The target is a TetR-like C-terminal domain-containing protein from Streptomyces.

Target sequence: MSTATLYRRWRSKEDLVVGTAVRWASDLGPQPDTGSLEGDLAVLLRDKAGTLQGPGGRLLHVLIGEAAHNEALARVLDTAIIQPVRDRAATVVRHAVDRGDIPPLKDSHVLADLVVGSMVSRLFLTPDAAHAGTTDGASSGEAAVRELLPFLLRALGAQPG

Starting minibinder: MTKEEVEERLKELREELKEFSKIASEESAKFYYNFYNAFMTLLEFAESEEEYSIVNSLVKTFRKELRKLKKELQ

The predicted pose of the binder on its target:
Amino acid sequence: MSTATLYRRWRSKEDLVVGTAVRWASDLGPQPDTGSLEGDLAVLLRDKAGTLQGPGGRLLHVLIGEAAHNEALARVLDTAIIQPVRDRAATVVRHAVDRGDIPPLKDSHVLADLVVGSMVSRLFLTPDAAHAGTTDGASSGEAAVRELLPFLLRALGAQPG
Amino acid sequence: MTKEEVEERLKELREELKEFSKIASEESAKFYYNFYNAFMTLLEFAESEEEYSIVNSLVKTFRKELRKLKKELQ
């Protein structure tokens, strides 16, 4: 088997997609631990927006479209994107509950669904913001934080002032 | 834009997702329902015309992409 044949196999759409999704999922930043729910949520949103704005975000946009044609890819995206966010969100919530900032949530899926769906949709729906550069001095990630943080705080029962 | 107008757009999206699930795999449909769930939750906690418009914009663009994907599967 020639080296060229191996590269052609490795470059198949499915092999590239699976390998890239796994690598992207493993590039998560540090767990937020700012001492407040608002701070932790802002870090969570900013870190995911930052990851999604780069080459990984362009690839994710392609993969979401391809998931309609490929059940195995849809499962990989659920595991590689949604589950890591759920884990981080669960830790953010647990710390906030331990501090007494909020009562225990009955369904932590609400936060994960809200964060993942909102951020991926925001970045999926506004790719031009990622290409336009800084229009008001803020990145696409900072815009996502400004737009989504009030929703998240209200959903968790922590209303800022 | 009113909350009720966005609620109607979400009902339409739900029906479009039901049709999508008849032609896509169960796992593909489940993945796309995650977005619908997020939009419903955002709207539940929206408190202003600006925030209703943010949710509407997300729903509108997602529906455009869903309709495109549905045609590709048919």
């Amino acid at each position: 088997m020639s080296t060229a044949t191996l590269y052609r196999r490795w470059r198949s759409k499915e092999d590239l997609v699976v390998g890239t999704a796994v690598r992207w999922a493993s590039d998560l930043g540090p767990q937020p631990d700012t001492g407040s729910l608002e701070g932790d949520l802002a870090v969570l949103l900013r870190d995911k927006a930052g990851t999604l704005q780069g080459p990984g975000g362009r690839l994710l946009h392609v993969l979401i479209g391809e998931a309609a044609h490929n059940e195995a890819l849809a499962r990989v995206l659920d595991t590689a994107i949604i589950q890591p966010v759920r884990d981080r969100a669960a830790t953010v919530v647990r710390h906030a509950v331990d501090r007494g900032d909020i009562p225990p949530l009955k369904d932590s899926h609400v936060l994960a669904d809200l964060v993942v769906g909102s951020m991926v949709s925001r970045l999926f729906l506004t790719p031009d913001a990622a290409h336009a550069g800084t229009t008001d001095g803020a990145s696409s990630g900072e815009a996502a934080v400004r737009e989504l943080l009030p929703f998240l705080l209200r959903a968790l029962g922590a209303q800022p002032g | 834009m009113t909350k009720e107008e966005v609620e109607e757009r979400l009902k339409e999206l739900r029906e479009e997702l039901k049709e999508f699930s008849k032609i896509a795999s169960e796992e593909s449909a489940k993945f796309y329902y995650n977005f619908y769930n997020a939009f419903m939750t955002l709207l539940e906690f929206a408190e202003s015309e600006e925030e209703y418009s943010i949710v509407n914009s997300l729903v509108k663009t997602f529906r455009k992409e869903l309709r495109k994907l549905k045609k590709e599967l048919q």

Every structure and change in binding described here is a computed prediction, not a measurement.

## A46→Q

Binder loop residue A46 rests against target F151. Is A46→Q predicted to be good or bad for binding? Very bad. The variant cannot be placed reliably on the target, perhaps because glutamine needs more room than this spot offers. The starting design remains the running best.

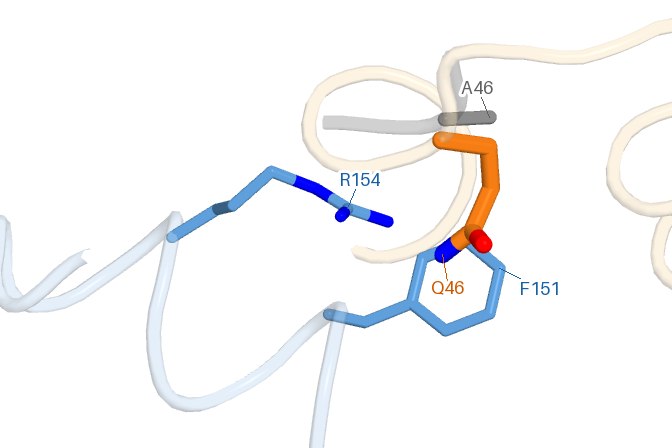
A46→Q is overlaid on the earlier pose near target F151 and R154, with the old side chain gray, the new one orange and target residues blue. Each close-up shows one of several predicted models, with close polar atoms joined by dashes; the description keeps to bonds found in a majority of the models.

## F45→V

F45, on binder helix 2, touches target R154 and A155. Would the F45→V variant improve on the running best? Yes, a large predicted improvement. Valine keeps those contacts and the backbone hydrogen bond to R154, and adds target F151. A compact hydrophobic side chain seems to fit this patch better than a ring. The swap is carried forward.

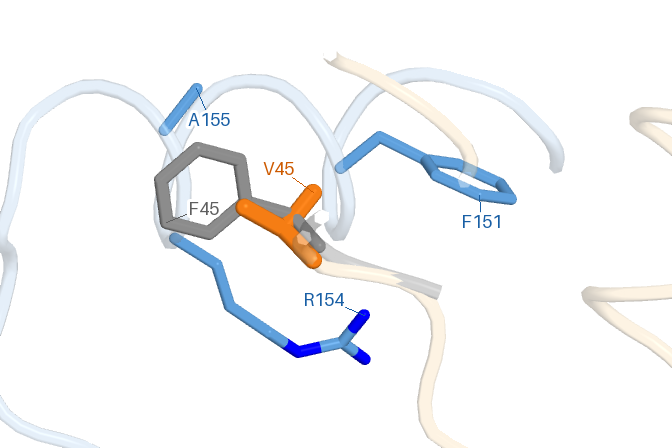
F45→V is shown with target F151, R154 and A155.

## F35→R

F35, also on binder helix 2, lies against target G117 and V120. Will F35→R let the binder engage more strongly? Yes, the prediction is for stronger binding. Arginine preserves that packing and hydrogen-bonds to target S121, suggesting that a long stem with a polar tip suits this surface. R35 joins V45 in the running best.

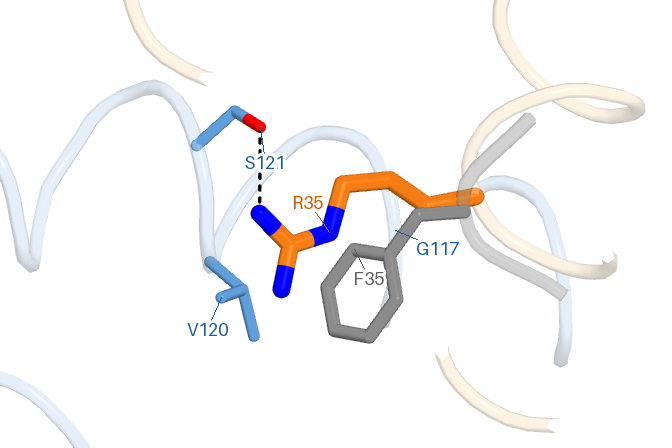
F35→R is shown with target G117, V120 and S121.

## F31→K

In the running best, F31 on helix 2 touches target I82. Is F31→K an improvement or a regression? A large regression in predicted binding. Lysine finds no lasting partner, the binder shifts, and its S25 and E26 lose contacts with target A68 and E71. A charged side chain probably cannot replace the ring's hydrophobic packing.

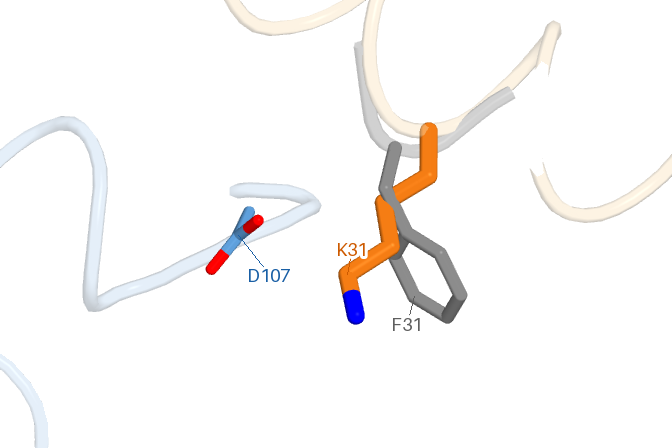
F31→K is shown near target D107, with the old binder overlaid on the new pose.

## E27→Q and E65→F

E27 on binder helix 2 touches target A74, R75 and the similarly negative E71, while E65 on binder helix 3 touches target L125. Do E27→Q and E65→F together cost us anything? Yes, much predicted binding is lost. Glutamine hydrogen-bonds to target D78 and phenylalanine stays on L125, but binder S28 and V45 lose their packing against target A68 and F151, respectively. Those losses may outweigh the gains, though neither swap can be blamed alone.

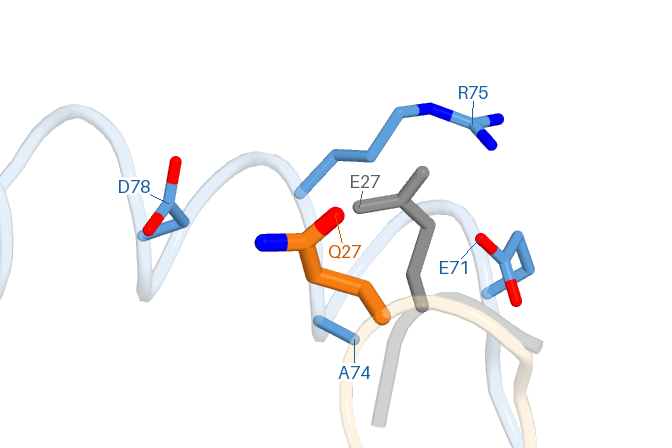
E27→Q is shown with target E71, A74, R75 and D78.

## T61→W

T61 on binder helix 3 sits against target L125. Does T61→W make the binder bind better? No, it is predicted to bind far worse. No dependable bound arrangement emerges, plausibly because tryptophan is too bulky for the space.

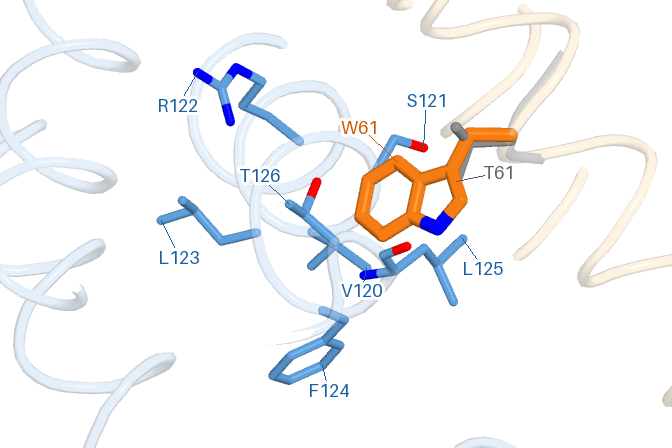
T61→W is overlaid on the earlier pose beside target V120 through T126.

## E26→H and L42→V

On binder helix 2, E26 hydrogen-bonds through its backbone to target E71, and L42 touches target L114 and F151. Is pairing E26→H with L42→V good or bad for binding? Very bad, by prediction. Histidine keeps the backbone bond and removes a negative charge near E71, while valine keeps F151 but loses L114. Valine's shorter reach is a plausible cause, but the swaps are not tested separately.

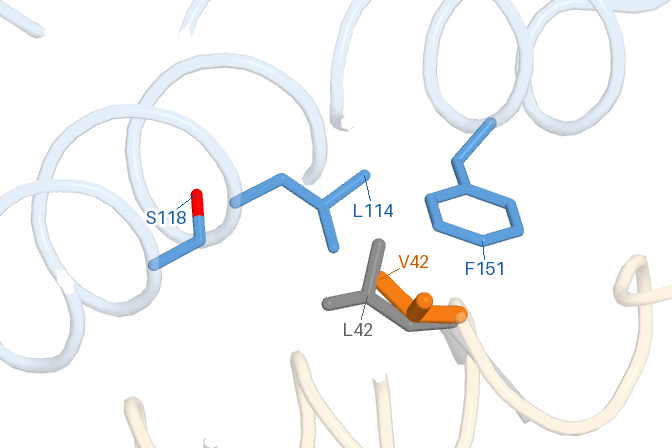
L42→V is shown with target L114, S118 and F151.

## E27→V

Binder E27 still lies against target E71, A74 and R75. Would moving to the E27→V variant improve our binder? No, it is predicted to be a lateral change. Valine keeps those neighbors, adds target D78 and removes the like-charge pairing with E71. Relieving that repulsion is apparently not enough, and the swap is not kept.

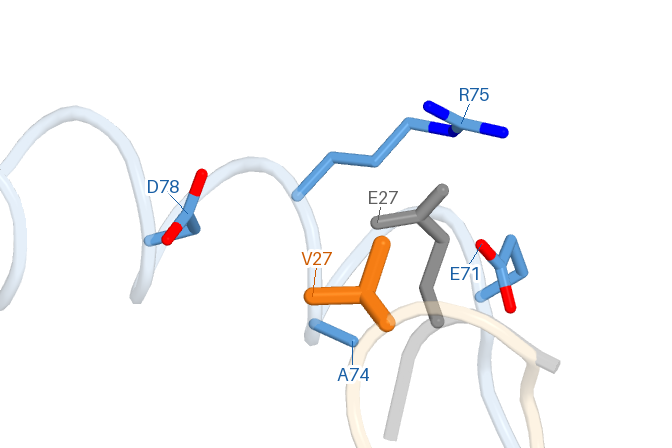
E27→V is shown with target E71, A74, R75 and D78.

## E51→Q

E51 on binder helix 3 touches target F151 and forms a salt bridge with target R154. Will E51→Q let the binder engage more strongly? No, far less strongly in the prediction, with no reliable placement on the target. Glutamine has nearly the shape of glutamate but no charge, which points to the salt bridge as the important feature.

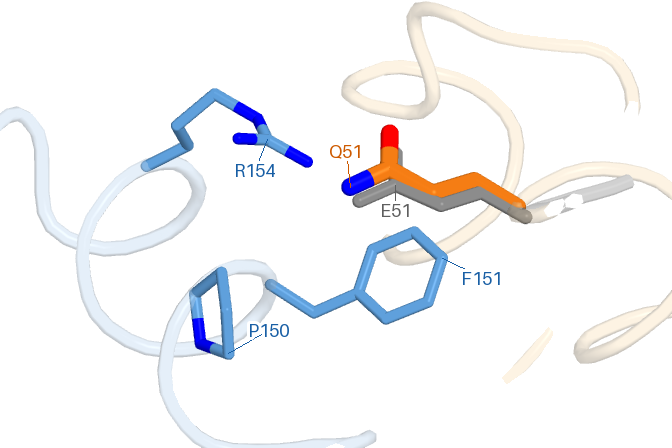
E51→Q is shown with target P150, F151 and R154.

## F20→Q

F20 reaches from binder helix 1 to target A68. Is the F20→Q variant an improvement or a regression? A large predicted regression. Glutamine makes no consistent contact, and binder S25 and E26 lose hydrogen bonds to target A68 and E71. The ring may help hold the neighboring binder loop in place.

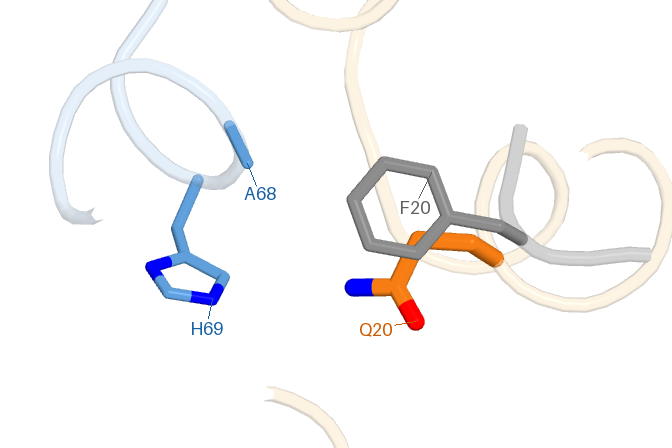
F20→Q is shown with target A68 and H69.

## E47→A

Binder loop residue E47 lies along target R154 and forms a salt bridge with it. Does E47→A cost us anything? Yes, predicted binding drops sharply, and the binder's position becomes uncertain. Alanine offers neither the charge nor the reach, so binder E51 alone seems insufficient to hold R154.

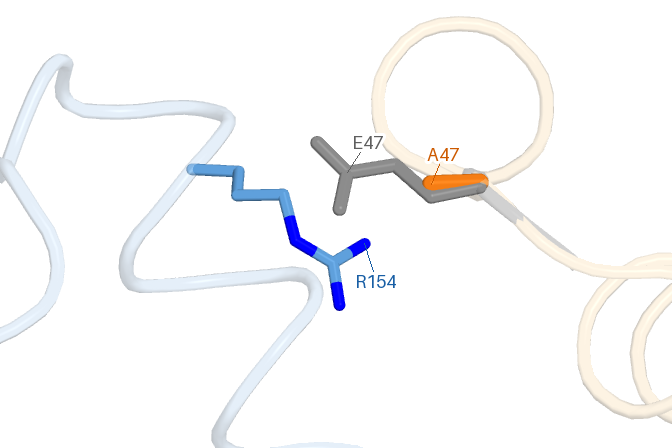
E47→A is overlaid on the earlier pose beside target R154.

## S25→T and I54→L

Binder loop residue S25 hydrogen-bonds to target A67, A68 and E71, and I54 on binder helix 3 touches target E147 and F151. Do S25→T and I54→L make binding better? No, modelled binding is far worse. Threonine keeps the bonds to A67 and A68, but E71 loses its hydrogen bonds to binder positions 25, 26 and 27. Leucine keeps F151 and loses E147. Either a crowded loop or the altered branching at binder position 54 could be responsible.

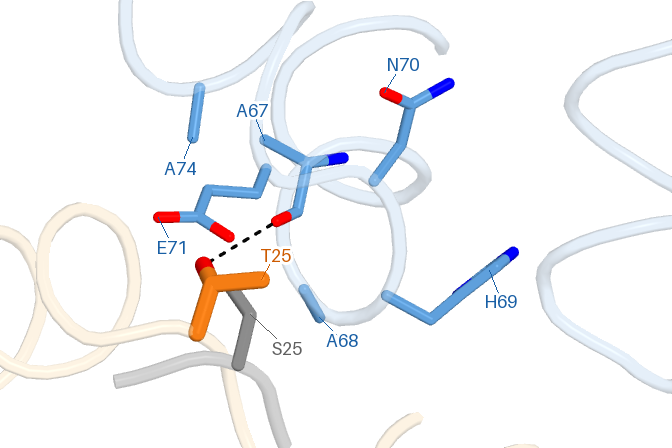
S25→T is shown with target A67 through E71 and A74.

## L42→Y and T61→V

Binder L42 meets target L114 and F151, and binder T61 meets target L125. Is combining L42→Y with T61→V good or bad for predicted binding? Very bad. Tyrosine keeps leucine's partners, adds target L148 and L152, and hydrogen-bonds to target S118. Valine touches target L125 and T126. These contacts do not explain the result, a reminder that touching more of the target need not help.

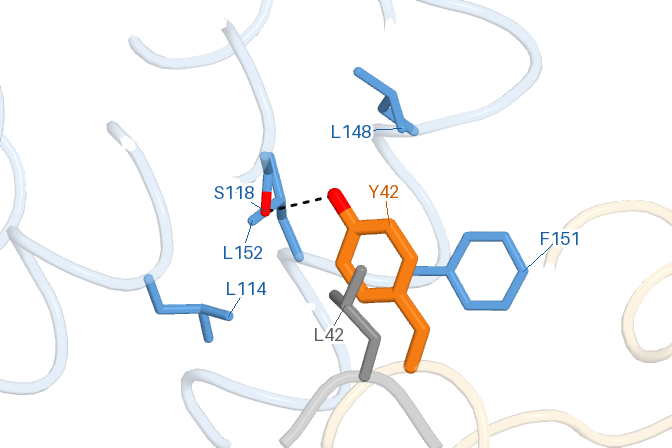
L42→Y is shown with target L114, S118, L148, F151 and L152.

## E47→L and F62→W

Binder E47 pairs with target R154, while F62 on binder helix 3 only grazes target S121 and L125. Would a variant with E47→L and F62→W improve on the running best? No, it is a severe predicted setback, with no convincing bound structure. Losing the salt bridge may be enough, as E47→A suggests, although the larger ring could contribute.

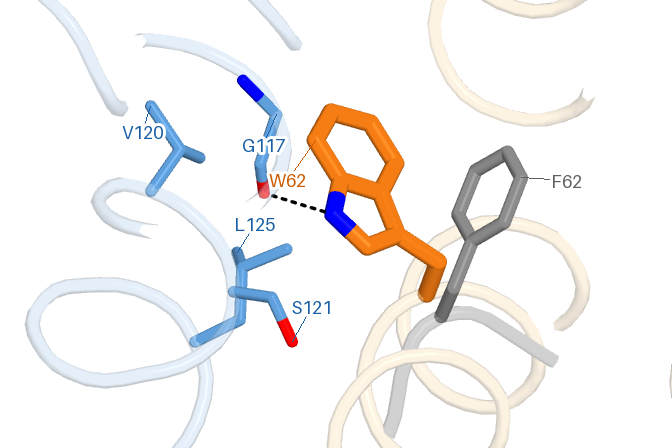
F62→W is shown with target G117, V120, S121 and L125.

## E27→F and T61→N

Binder E27 sits by target E71, A74 and R75, and binder T61 by target L125. Will E27→F and T61→N let the binder engage more strongly? Yes, stronger binding is predicted. Phenylalanine leaves E71 and spreads across target A67, A74, D78 and I82. Asparagine keeps L125 and hydrogen-bonds to the backbone of target S121. Hydrophobic coverage and the new bond may each help, but their shares are unknown. Both swaps are kept.

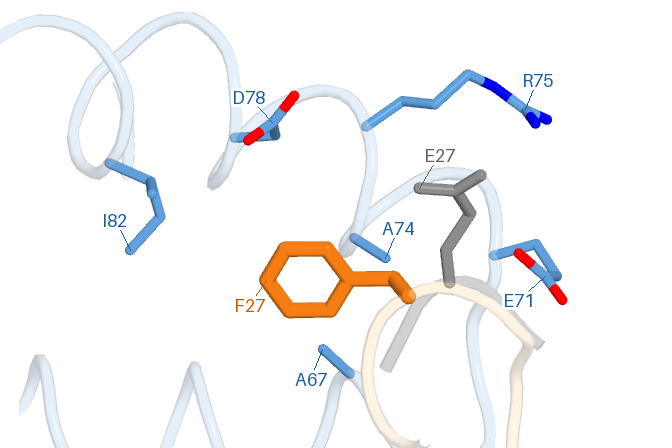
E27→F is shown with target A67, E71, A74, R75, D78 and I82.

## I23→V and E51→S

I23 on binder helix 1 has no regular target partner, whereas binder E51 engages target F151 and R154. Is I23→V with E51→S an improvement or a regression? A large regression in computed binding, and the variant finds no settled position. Given E51→Q, the missing charge is the likelier cause, though I23→V is never tested alone.

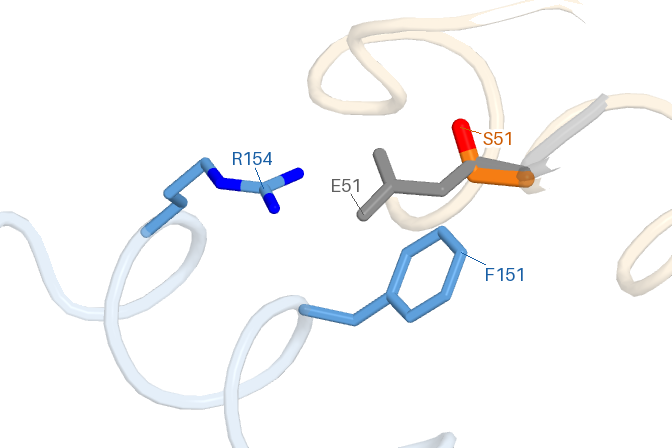
E51→S is overlaid on the earlier pose beside target F151 and R154.

## What this target wants

The overall best carries E27→F, F35→R, F45→V and T61→N, and is predicted to bind far better than the start.

Final sequence: MTKEEVEERLKELREELKEFSKIASEFSAKFYYNRYNAFMTLLEVAESEEEYSIVNSLVKNFRKELRKLKKELQ

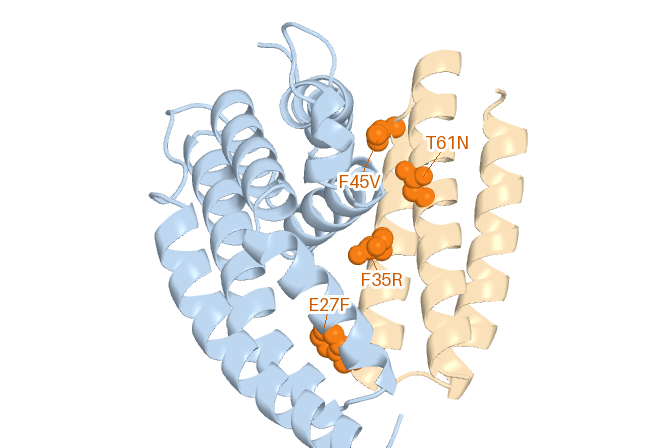
The final complex has the target in pale blue and the binder in pale orange, with side chains that differ from the start as orange spheres.

The predictions favor negative charges at binder positions 47 and 51, facing target R154, since every variant lacking either fares far worse. Around target F151, they favor aliphatic binder side chains: V45 most clearly, with L42 and I54 supported only by paired swaps.

Near target G117 to L125, they favor arginine over phenylalanine at binder position 35, although its hydrogen bond to target S121 is absent from the final model. Toward target A68 and I82, they favor keeping the binder's F20 and F31 rings. A further ring at binder position 27 is favored together with a small polar asparagine at 61.

The changes to avoid in the binder, on these predictions, are neutralizing E47 or E51, making F20 or F31 polar, and putting much larger side chains at positions 46 or 61.